# Nanobody variants against the MIP18 family-like domain-containing protein

The target was a MIP18 family-like domain-containing protein from Pseudomonadota.

Target sequence: MSDASPGDPAAPADSAVAAIDPDLLAALAEVLDPELGISIVDLGLVYRAEWTPEGIAVDMTTTAPTCPFGERMATQAKDALRRRFAETPRVHVRLLWDPPWSPERMTEAGRAALGWEPGAPLSDLLH

Starting nanobody, numbered sequentially along the chain: EVQLVESGGGLVQPGGSLTLSCAASGFTIEFHWMAWYRQAPGKKRELVAGILSGDIPAYMDSVKGRFTISRDNAKNSVYLQMNSLRAEDTAVYYCATRLPDPSADDGAVIPLWGQGTLVTVSS

The two are predicted to dock like this:
């Protein structure tokens, strides 16, 4: 069975974790995945978010490489960062699919928003 | 007009099997979260199984290993295969999705629900 991400089964896990600045992540939280209507932060789509000498650099992914909304989310991420940090001259957002996304990257709030966790009210999410 | 239409519900004995179908019209399911929810008498509606674009399934704990969600993009349909049915599986089952809100430009979604199909597991 290989319903996990394509990059997982035979290779050692890549444990390198890119820097994620909390102020940048907070600004990104308003960007929603249009498939789910859930924050890209709560889905764990942000792989890197850091200050650079040139400005801001973000690496992010989608739930699948075939997701048609990736460029839209990347544009919305760039716009959110520019609004929040208006003095920053360059905001660079890059889409990556290596490593592949997996559901384990979701926060507890992201899983609750899908109704996977006991106690997440279905009516609050879907009405 | 967009809609979801469930079928396949019915009366089944404990230990039996049943396949639910959900036909979508007015939109293409391929890039949408598609899910089955159920509501038993006196209980809140709960997520049973869902399938993301890219065919990544998720299940509530009590149905793992017994239920299988799948999609057929050519038929624009989602299925729930239910095996080893128990009395506690008795509920109205709803097909659901999330569609982009046409009045928003930011990724907001609105729910779409089917009318439901009743599954009764009688001892």
């Amino acid at each position: 069975m290989s319903d996990a991400s394509p990059g997982d089964p035979a290779a050692p896990a890549d444990s390198a974790v890119a820097a994620i600045d909390p102020d940048l992540l907070a600004a990104l939280a308003e960007v929603l995945d249009p498939e789910l209507g859930i924050s890209i932060v709560d889905l764990g789509l942000v792989y890197r978010a850091e200050w650079t000498p040139e400005g801001i650099a973000v690496d992010m992914t989608t739930t699948a490489p075939t997701c048609p909304f990736g460029e839209r989310m990347a544009t919305q991420a760039k716009d959110a960062l520019r609004r929040r940090f208006a003095e920053t001259p360059r905001v660079h957002v890059r889409l990556l699919w290596d490593p592949p996304w997996s559901p384990e990257r979701m926060t507890e709030a992201g899983r609750a928003a899908l109704g996977w966790e006991p106690g997440a009210p279905l009516s609050d999410l879907l009405h | 007009e967009v809609q979801l239409v469930e079928s396949g519900g019915g009366l089944v004995q404990p230990g039996g099997s049943l396949t639910l179908s959900c036909a979508a019209s007015g939109f293409t399911i391929e890039f949408h979260w598609m899910a089955w929810y159920r509501q038993a008498p006196g209980k809140k509606r709960e997520l049973v199984a869902g399938i993301l674009s890219g065919d990544i399934p998720a299940y509530m704990d009590s149905v793992k290993g017994r239920f299988t969600i799948s999609r057929d993009n050519a038929k624009n349909s989602v299925y729930l295969q239910m095996n080893s049915l128990r009395a506690e599986d008795t509920a109205v089952y709803y097909c659901a999705t999330r569609l982009p809100d046409p009045s928003a430009d930011d990724g907001a979604v609105i729910p779409l629900w089917g009318q439901g199909t009743l599954v009764t597991v009688s001892s």

All structures and binding effects were computed rather than measured, and may be mistaken.

## Design 1: R98K

Predicted affinity decreased with R98K. In the starting nanobody, Arg98 of CDR3 hydrogen-bonded to the backbone of target Leu36 and Ala113 and lay against target Leu36 and Leu126. Lysine kept the charge, but the model could not place the variant reliably, suggesting that positive charge alone was insufficient here.

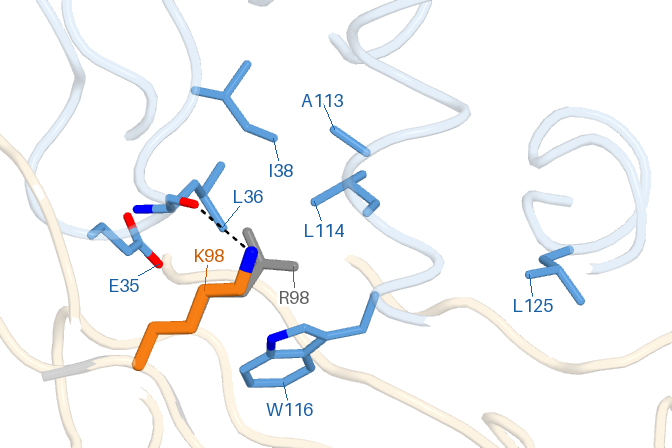
R98K near target Leu36 and Ala113, with the old side chain gray, the new one orange and target residues blue. Each close-up shows one of several predicted models, with close polar atoms joined by dashes; the text goes by what most predictions agree on, which may be fewer bonds.

## Design 2: L52M

The CDR2 replacement L52M weakened the modelled interaction. Leu52 had nestled against target Leu36 and Trp101, and the variant had no dependable binding position. Methionine is also hydrophobic, so leucine's compact, branched shape may have mattered.

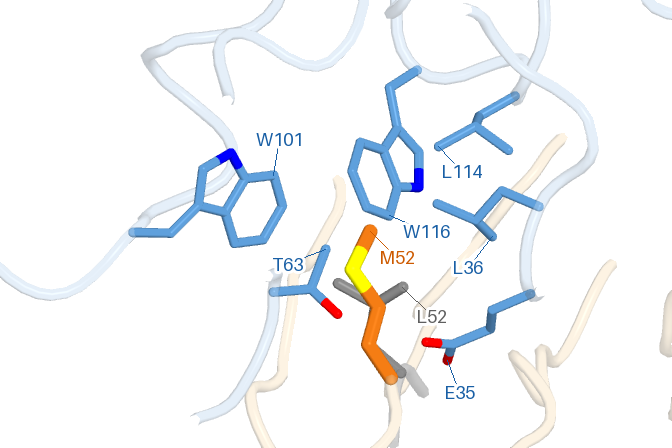
L52M beside target Leu36, Thr63 and Trp101.

## Design 3: V109G

With V109G, the nanobody was much less likely to bind, by the model. Val109 in CDR3 had covered Pro34, Leu36 and Gly37 of a target loop. The new arrangement was uncertain, but glycine probably both removed that packing and loosened CDR3.

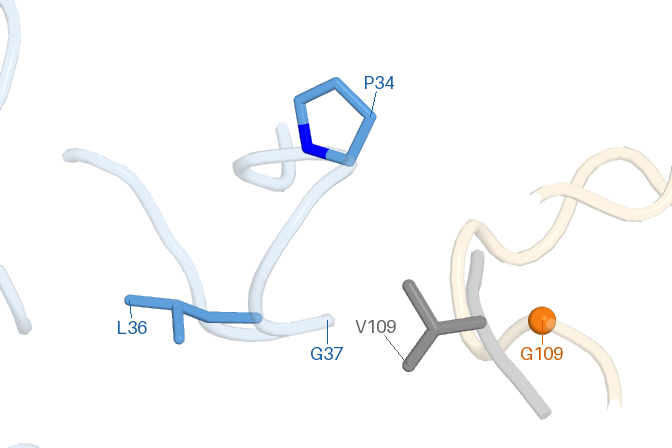
V109G against target Pro34, Leu36 and Gly37.

## Design 4: G107L

G107L left predicted affinity about the same. Gly107 in CDR3 had only grazed the target, whereas leucine rested on target Leu32. Framework Tyr37 also gained a hydrogen bond to the backbone of target Leu114. The extra contacts brought no clear advantage, and the starting nanobody remained the parent sequence.

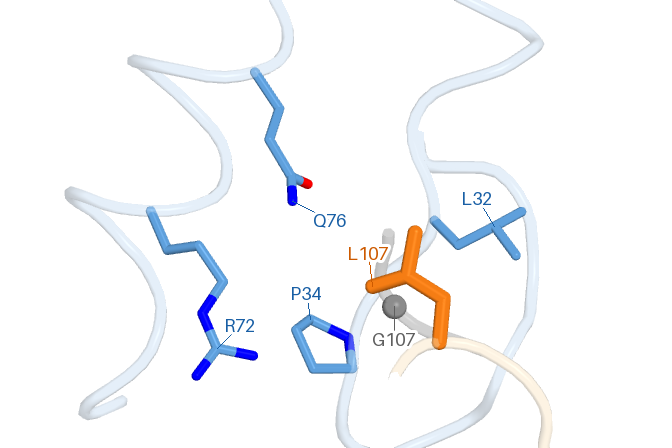
G107L near target Leu32, Pro34 and Arg72.

## Design 5: D106N

The modelled interaction became much stronger with D106N, and this design became the parent sequence. Asp106 in CDR3 had brushed target Leu32, Arg72 and Gln76, and asparagine brushed just the first two. Elsewhere, binder Tyr37 lost its packing against target Leu126.

These contacts did not explain the gain. One possibility is that removing a negative charge eased the approach to an acidic target, whose binding loop included Asp33 and Glu35.

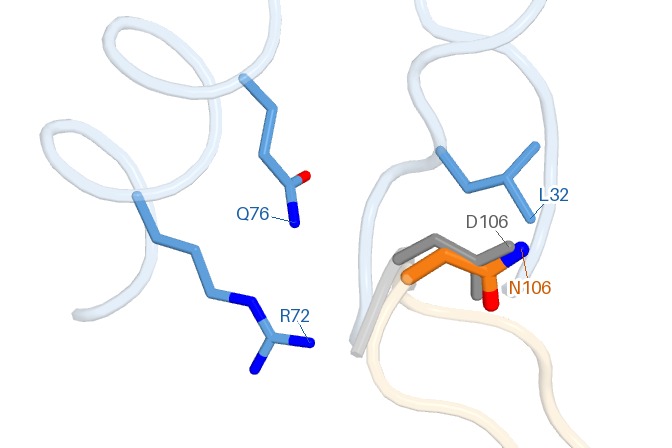
D106N near target Leu32, Arg72 and Gln76.

## Design 6: I56S

I56S was predicted to be very harmful. In the parent sequence, Ile56 of CDR2 leaned on target Ala64. Serine only skimmed target Thr63, and binder Trp33 stopped packing against target Glu35. A small polar side chain probably offered too little surface to support this part of the interface.

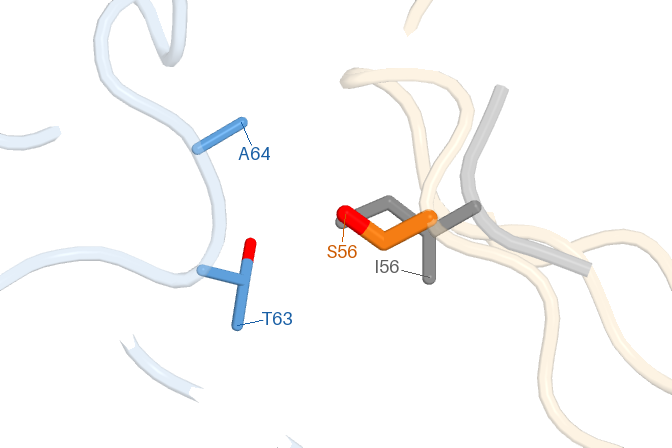
I56S beside target Thr63 and Ala64.

## Design 7: S53N

Predicted affinity decreased sharply with S53N. Ser53 in CDR2 had held target Glu35 through both a backbone and a side-chain hydrogen bond, and asparagine retained only the backbone one. An amide can also donate to a carboxylate, but the shorter serine apparently put its hydroxyl at a more suitable distance and angle.

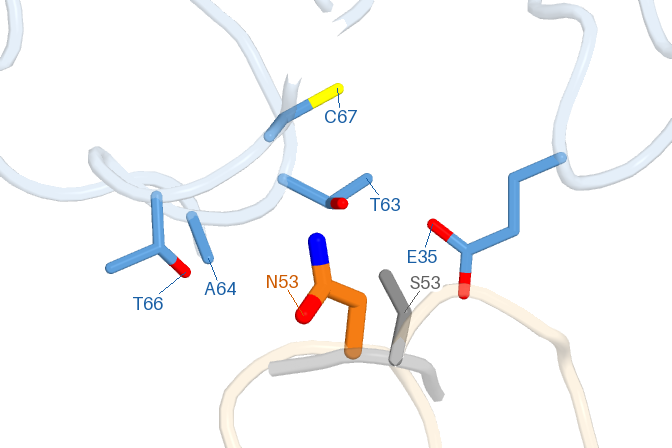
S53N with target Glu35, Thr63 and Thr66.

## Design 8: F31V + R98W + N106L

Together, F31V + R98W + N106L made the modelled interaction far weaker. Phe31 in CDR1 had rested on target Pro68, binder Arg98 had bonded to the target backbone, and binder Asn106 had made only glancing contacts. No trustworthy complex emerged. A bulky tryptophan may have crowded position 98, but the loss could not be assigned to any one replacement.

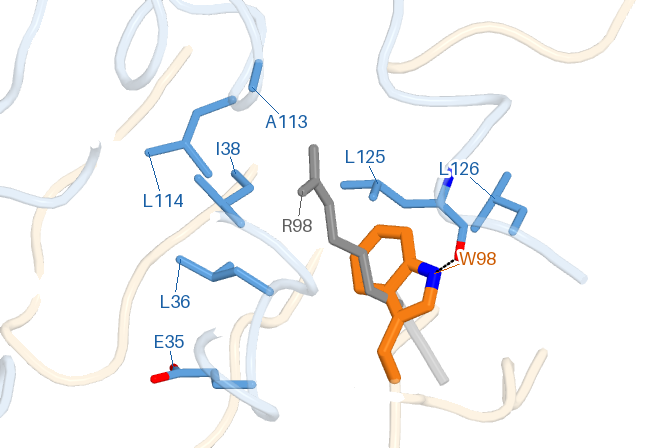
R98W among target Leu36, Ala113 and Leu114.

## Design 9: D55G

D55G increased predicted affinity and joined D106N in the parent sequence. Neither aspartate nor glycine at this CDR2 position touched the target consistently, so contacts offered no explanation. Losing another negative charge may have reduced repulsion, or glycine may have let the loop turn more easily.

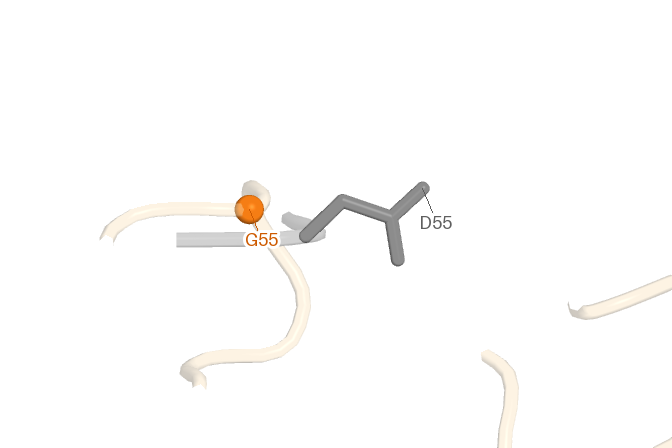
D55G, with no target residue close enough to be drawn.

## Design 10: G107R + V109I + P111L

The CDR3 combination G107R + V109I + P111L was far less likely to bind, by the model. Arg107 lost glycine's light contacts, Ile109 kept target Gly37 but lost Leu36, and position 111 had no lasting contact before or after. The nanobody shifted, and its Trp33 came away from target Leu114. Three larger side chains may have reshaped the loop, although their separate effects were unknown.

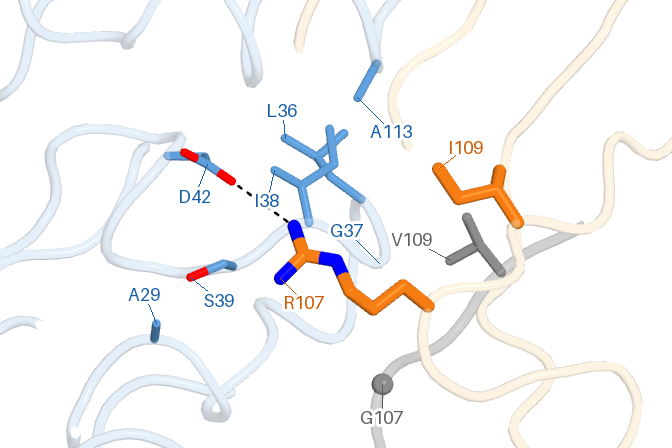
V109I and G107R with target Leu36, Gly37 and Asp42.

## Design 11: A108S

A108S was predicted to be harmless, but brought no gain and was not kept. Alanine and serine both made only marginal contact with target Leu32, so the added hydroxyl in CDR3 probably had little to engage.

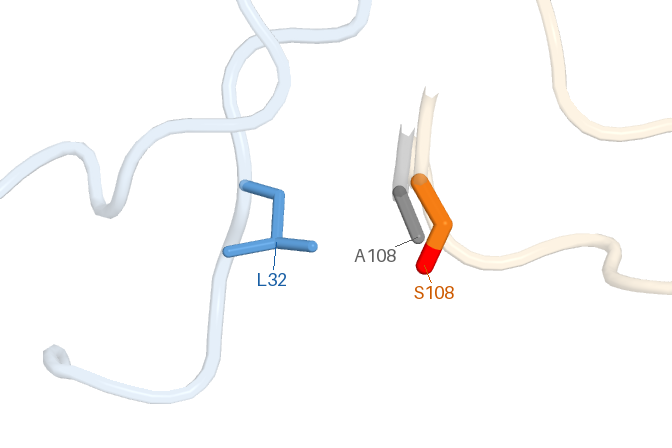
A108S near target Leu32.

## Design 12: R98G

R98G caused a large decrease in predicted affinity. Arginine's hydrogen bonds to target Leu36 and Ala113 disappeared, along with its packing against Leu36. The nanobody adopted a different orientation, with Gly98 just reaching target Ala64 and Thr66. This suggested that a side chain at position 98 helped to seat the binder.

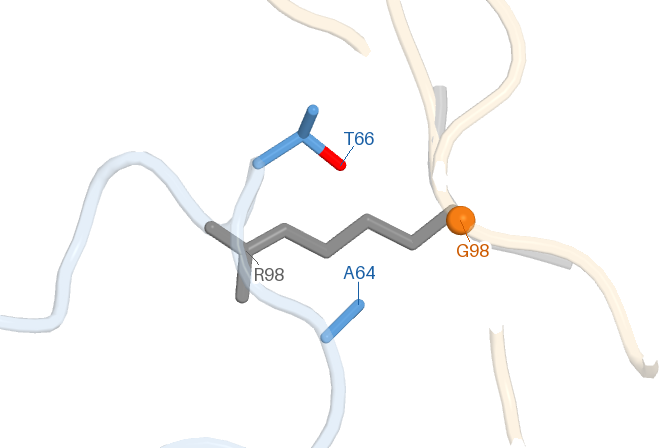
R98G near target Ala64 and Thr66, with the old binder laid onto the new pose.

## Design 13: F31W

The modelled interaction was about as strong with F31W as without it. Phe31 had contacted target Pro68, and the larger tryptophan ring also reached Thr66 and Phe69. Phenylalanine perhaps already supplied the useful packing, and it stayed in the parent sequence.

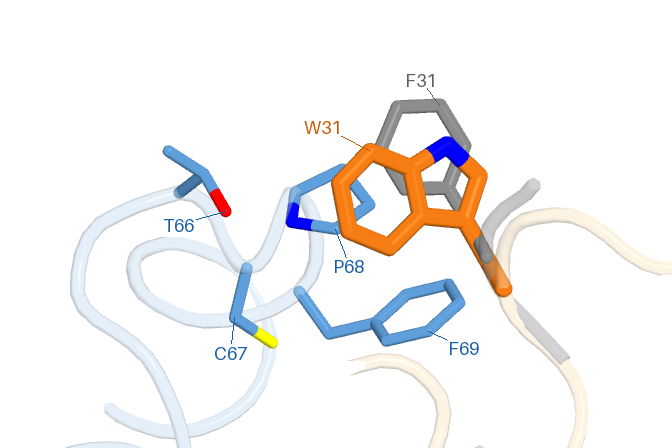
F31W against target Thr66, Pro68 and Phe69.

## Design 14: L52Y

The model predicted L52Y to be strongly harmful. Leu52 had fitted among target Leu36, Thr63 and Trp101, while the tyrosine variant could not be positioned with confidence. Taken with L52M, this pointed to a site that suited leucine's shape better than a flexible chain or a large ring.

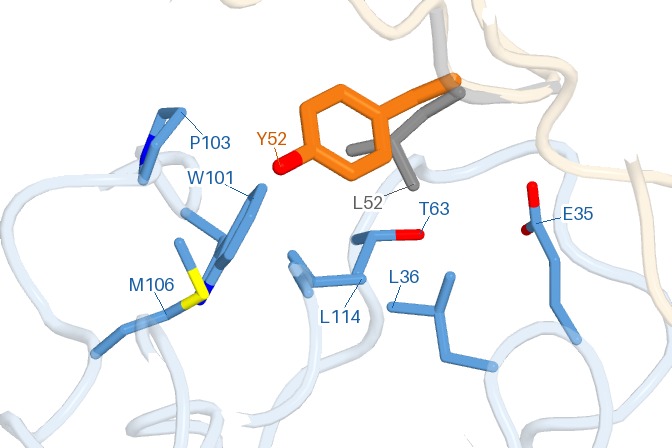
L52Y near target Leu36, Thr63 and Trp101, with the variant laid onto the earlier design's pose.

## Design 15: A58L + R98L + V109T

A58L + R98L + V109T was predicted to be helpful, and all three replacements entered the parent sequence. In CDR2, Leu58 met target Pro103, whereas alanine had met Trp116. Leu98 gave up arginine's hydrogen bonds but still lay against target Leu36. Thr109, branched like valine but more polar, kept target Gly37 and lost Leu36.

Arginine's hydrogen bonds were therefore dispensable in this combination. Well-fitted nonpolar packing may have compensated, but no single replacement could be credited.

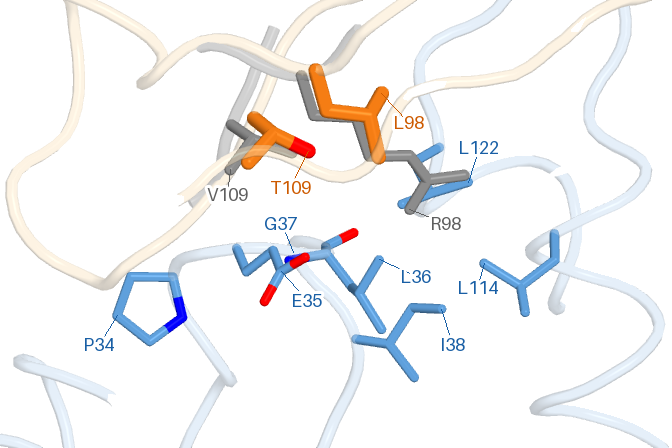
R98L and V109T around target Leu36 and Gly37.

## Design 16: F31Y

Predicted affinity was essentially unchanged by F31Y, which was not carried forward. Both rings lay against target Pro68 and Phe69, although the nanobody shifted and its framework Leu47 gained contact with target Trp116. As with F31W, the site seemed to accept another aromatic ring without rewarding it.

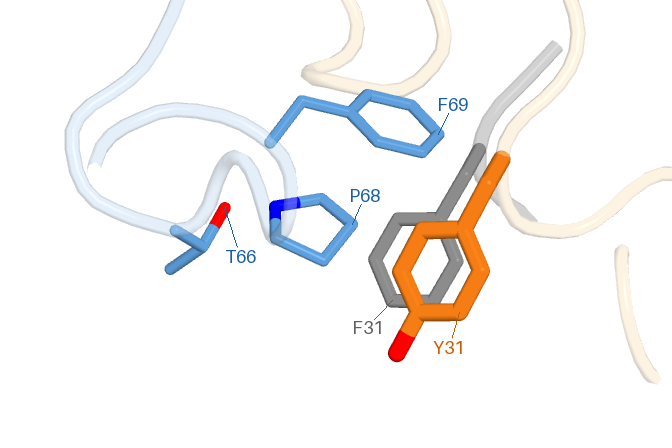
F31Y beside target Thr66, Pro68 and Phe69.

## The final sequence

Design 15 was the best overall. It carried D55G + A58L + R98L + D106N + V109T, and its confidently modelled interaction was much stronger than that of the starting nanobody.

Final nanobody: EVQLVESGGGLVQPGGSLTLSCAASGFTIEFHWMAWYRQAPGKKRELVAGILSGGIPLYMDSVKGRFTISRDNAKNSVYLQMNSLRAEDTAVYYCATLLPDPSADNGATIPLWGQGTLVTVSS

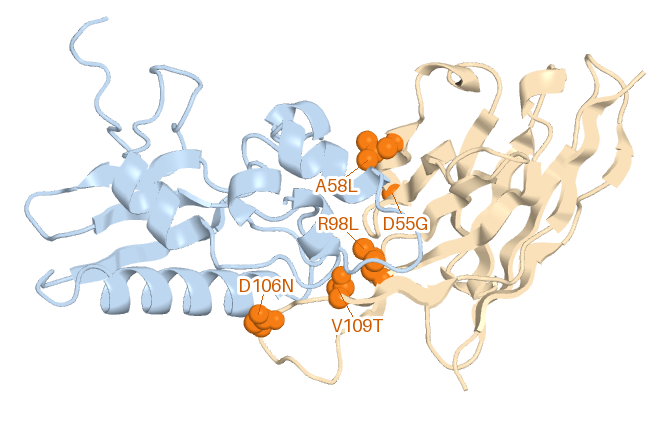
The whole final complex, with the target pale blue, the binder pale orange and side chains that differ from the start as orange spheres.

## What the predictions favored

The final interface centered on the target loop from Glu35 to Gly37. Binder Ser53 and the backbone of Trp33 hydrogen-bonded to target Glu35, binder Trp33, Leu52 and Leu98 gathered around target Leu36, and binder Thr109 covered target Gly37. Around this core, binder Phe31 met target Pro68 and Phe69, while binder Ile56 and Leu58 covered the target's Trp101 and Pro103 patch. Further hydrogen bonds joined binder Tyr37 to target Leu114 and binder Asp105 to target Arg72.

On the binder, the predictions favored a small hydroxyl at 53, leucine at 52 and a substantial hydrophobic side chain at 56, with phenylalanine, tyrosine or tryptophan about equally acceptable at 31. Leucines at 58 and 98 with threonine at 109 were favored as a set. Neutral glycine at 55 and asparagine at 106 were preferred to aspartate, despite little direct contact.

The predictions argued against glycine at 98 or 109, lysine at 98, methionine or tyrosine at 52, asparagine at 53, serine at 56, and enlarging 107, 109 and 111 together. Simply adding contacts at 31 or 107 did not increase predicted affinity.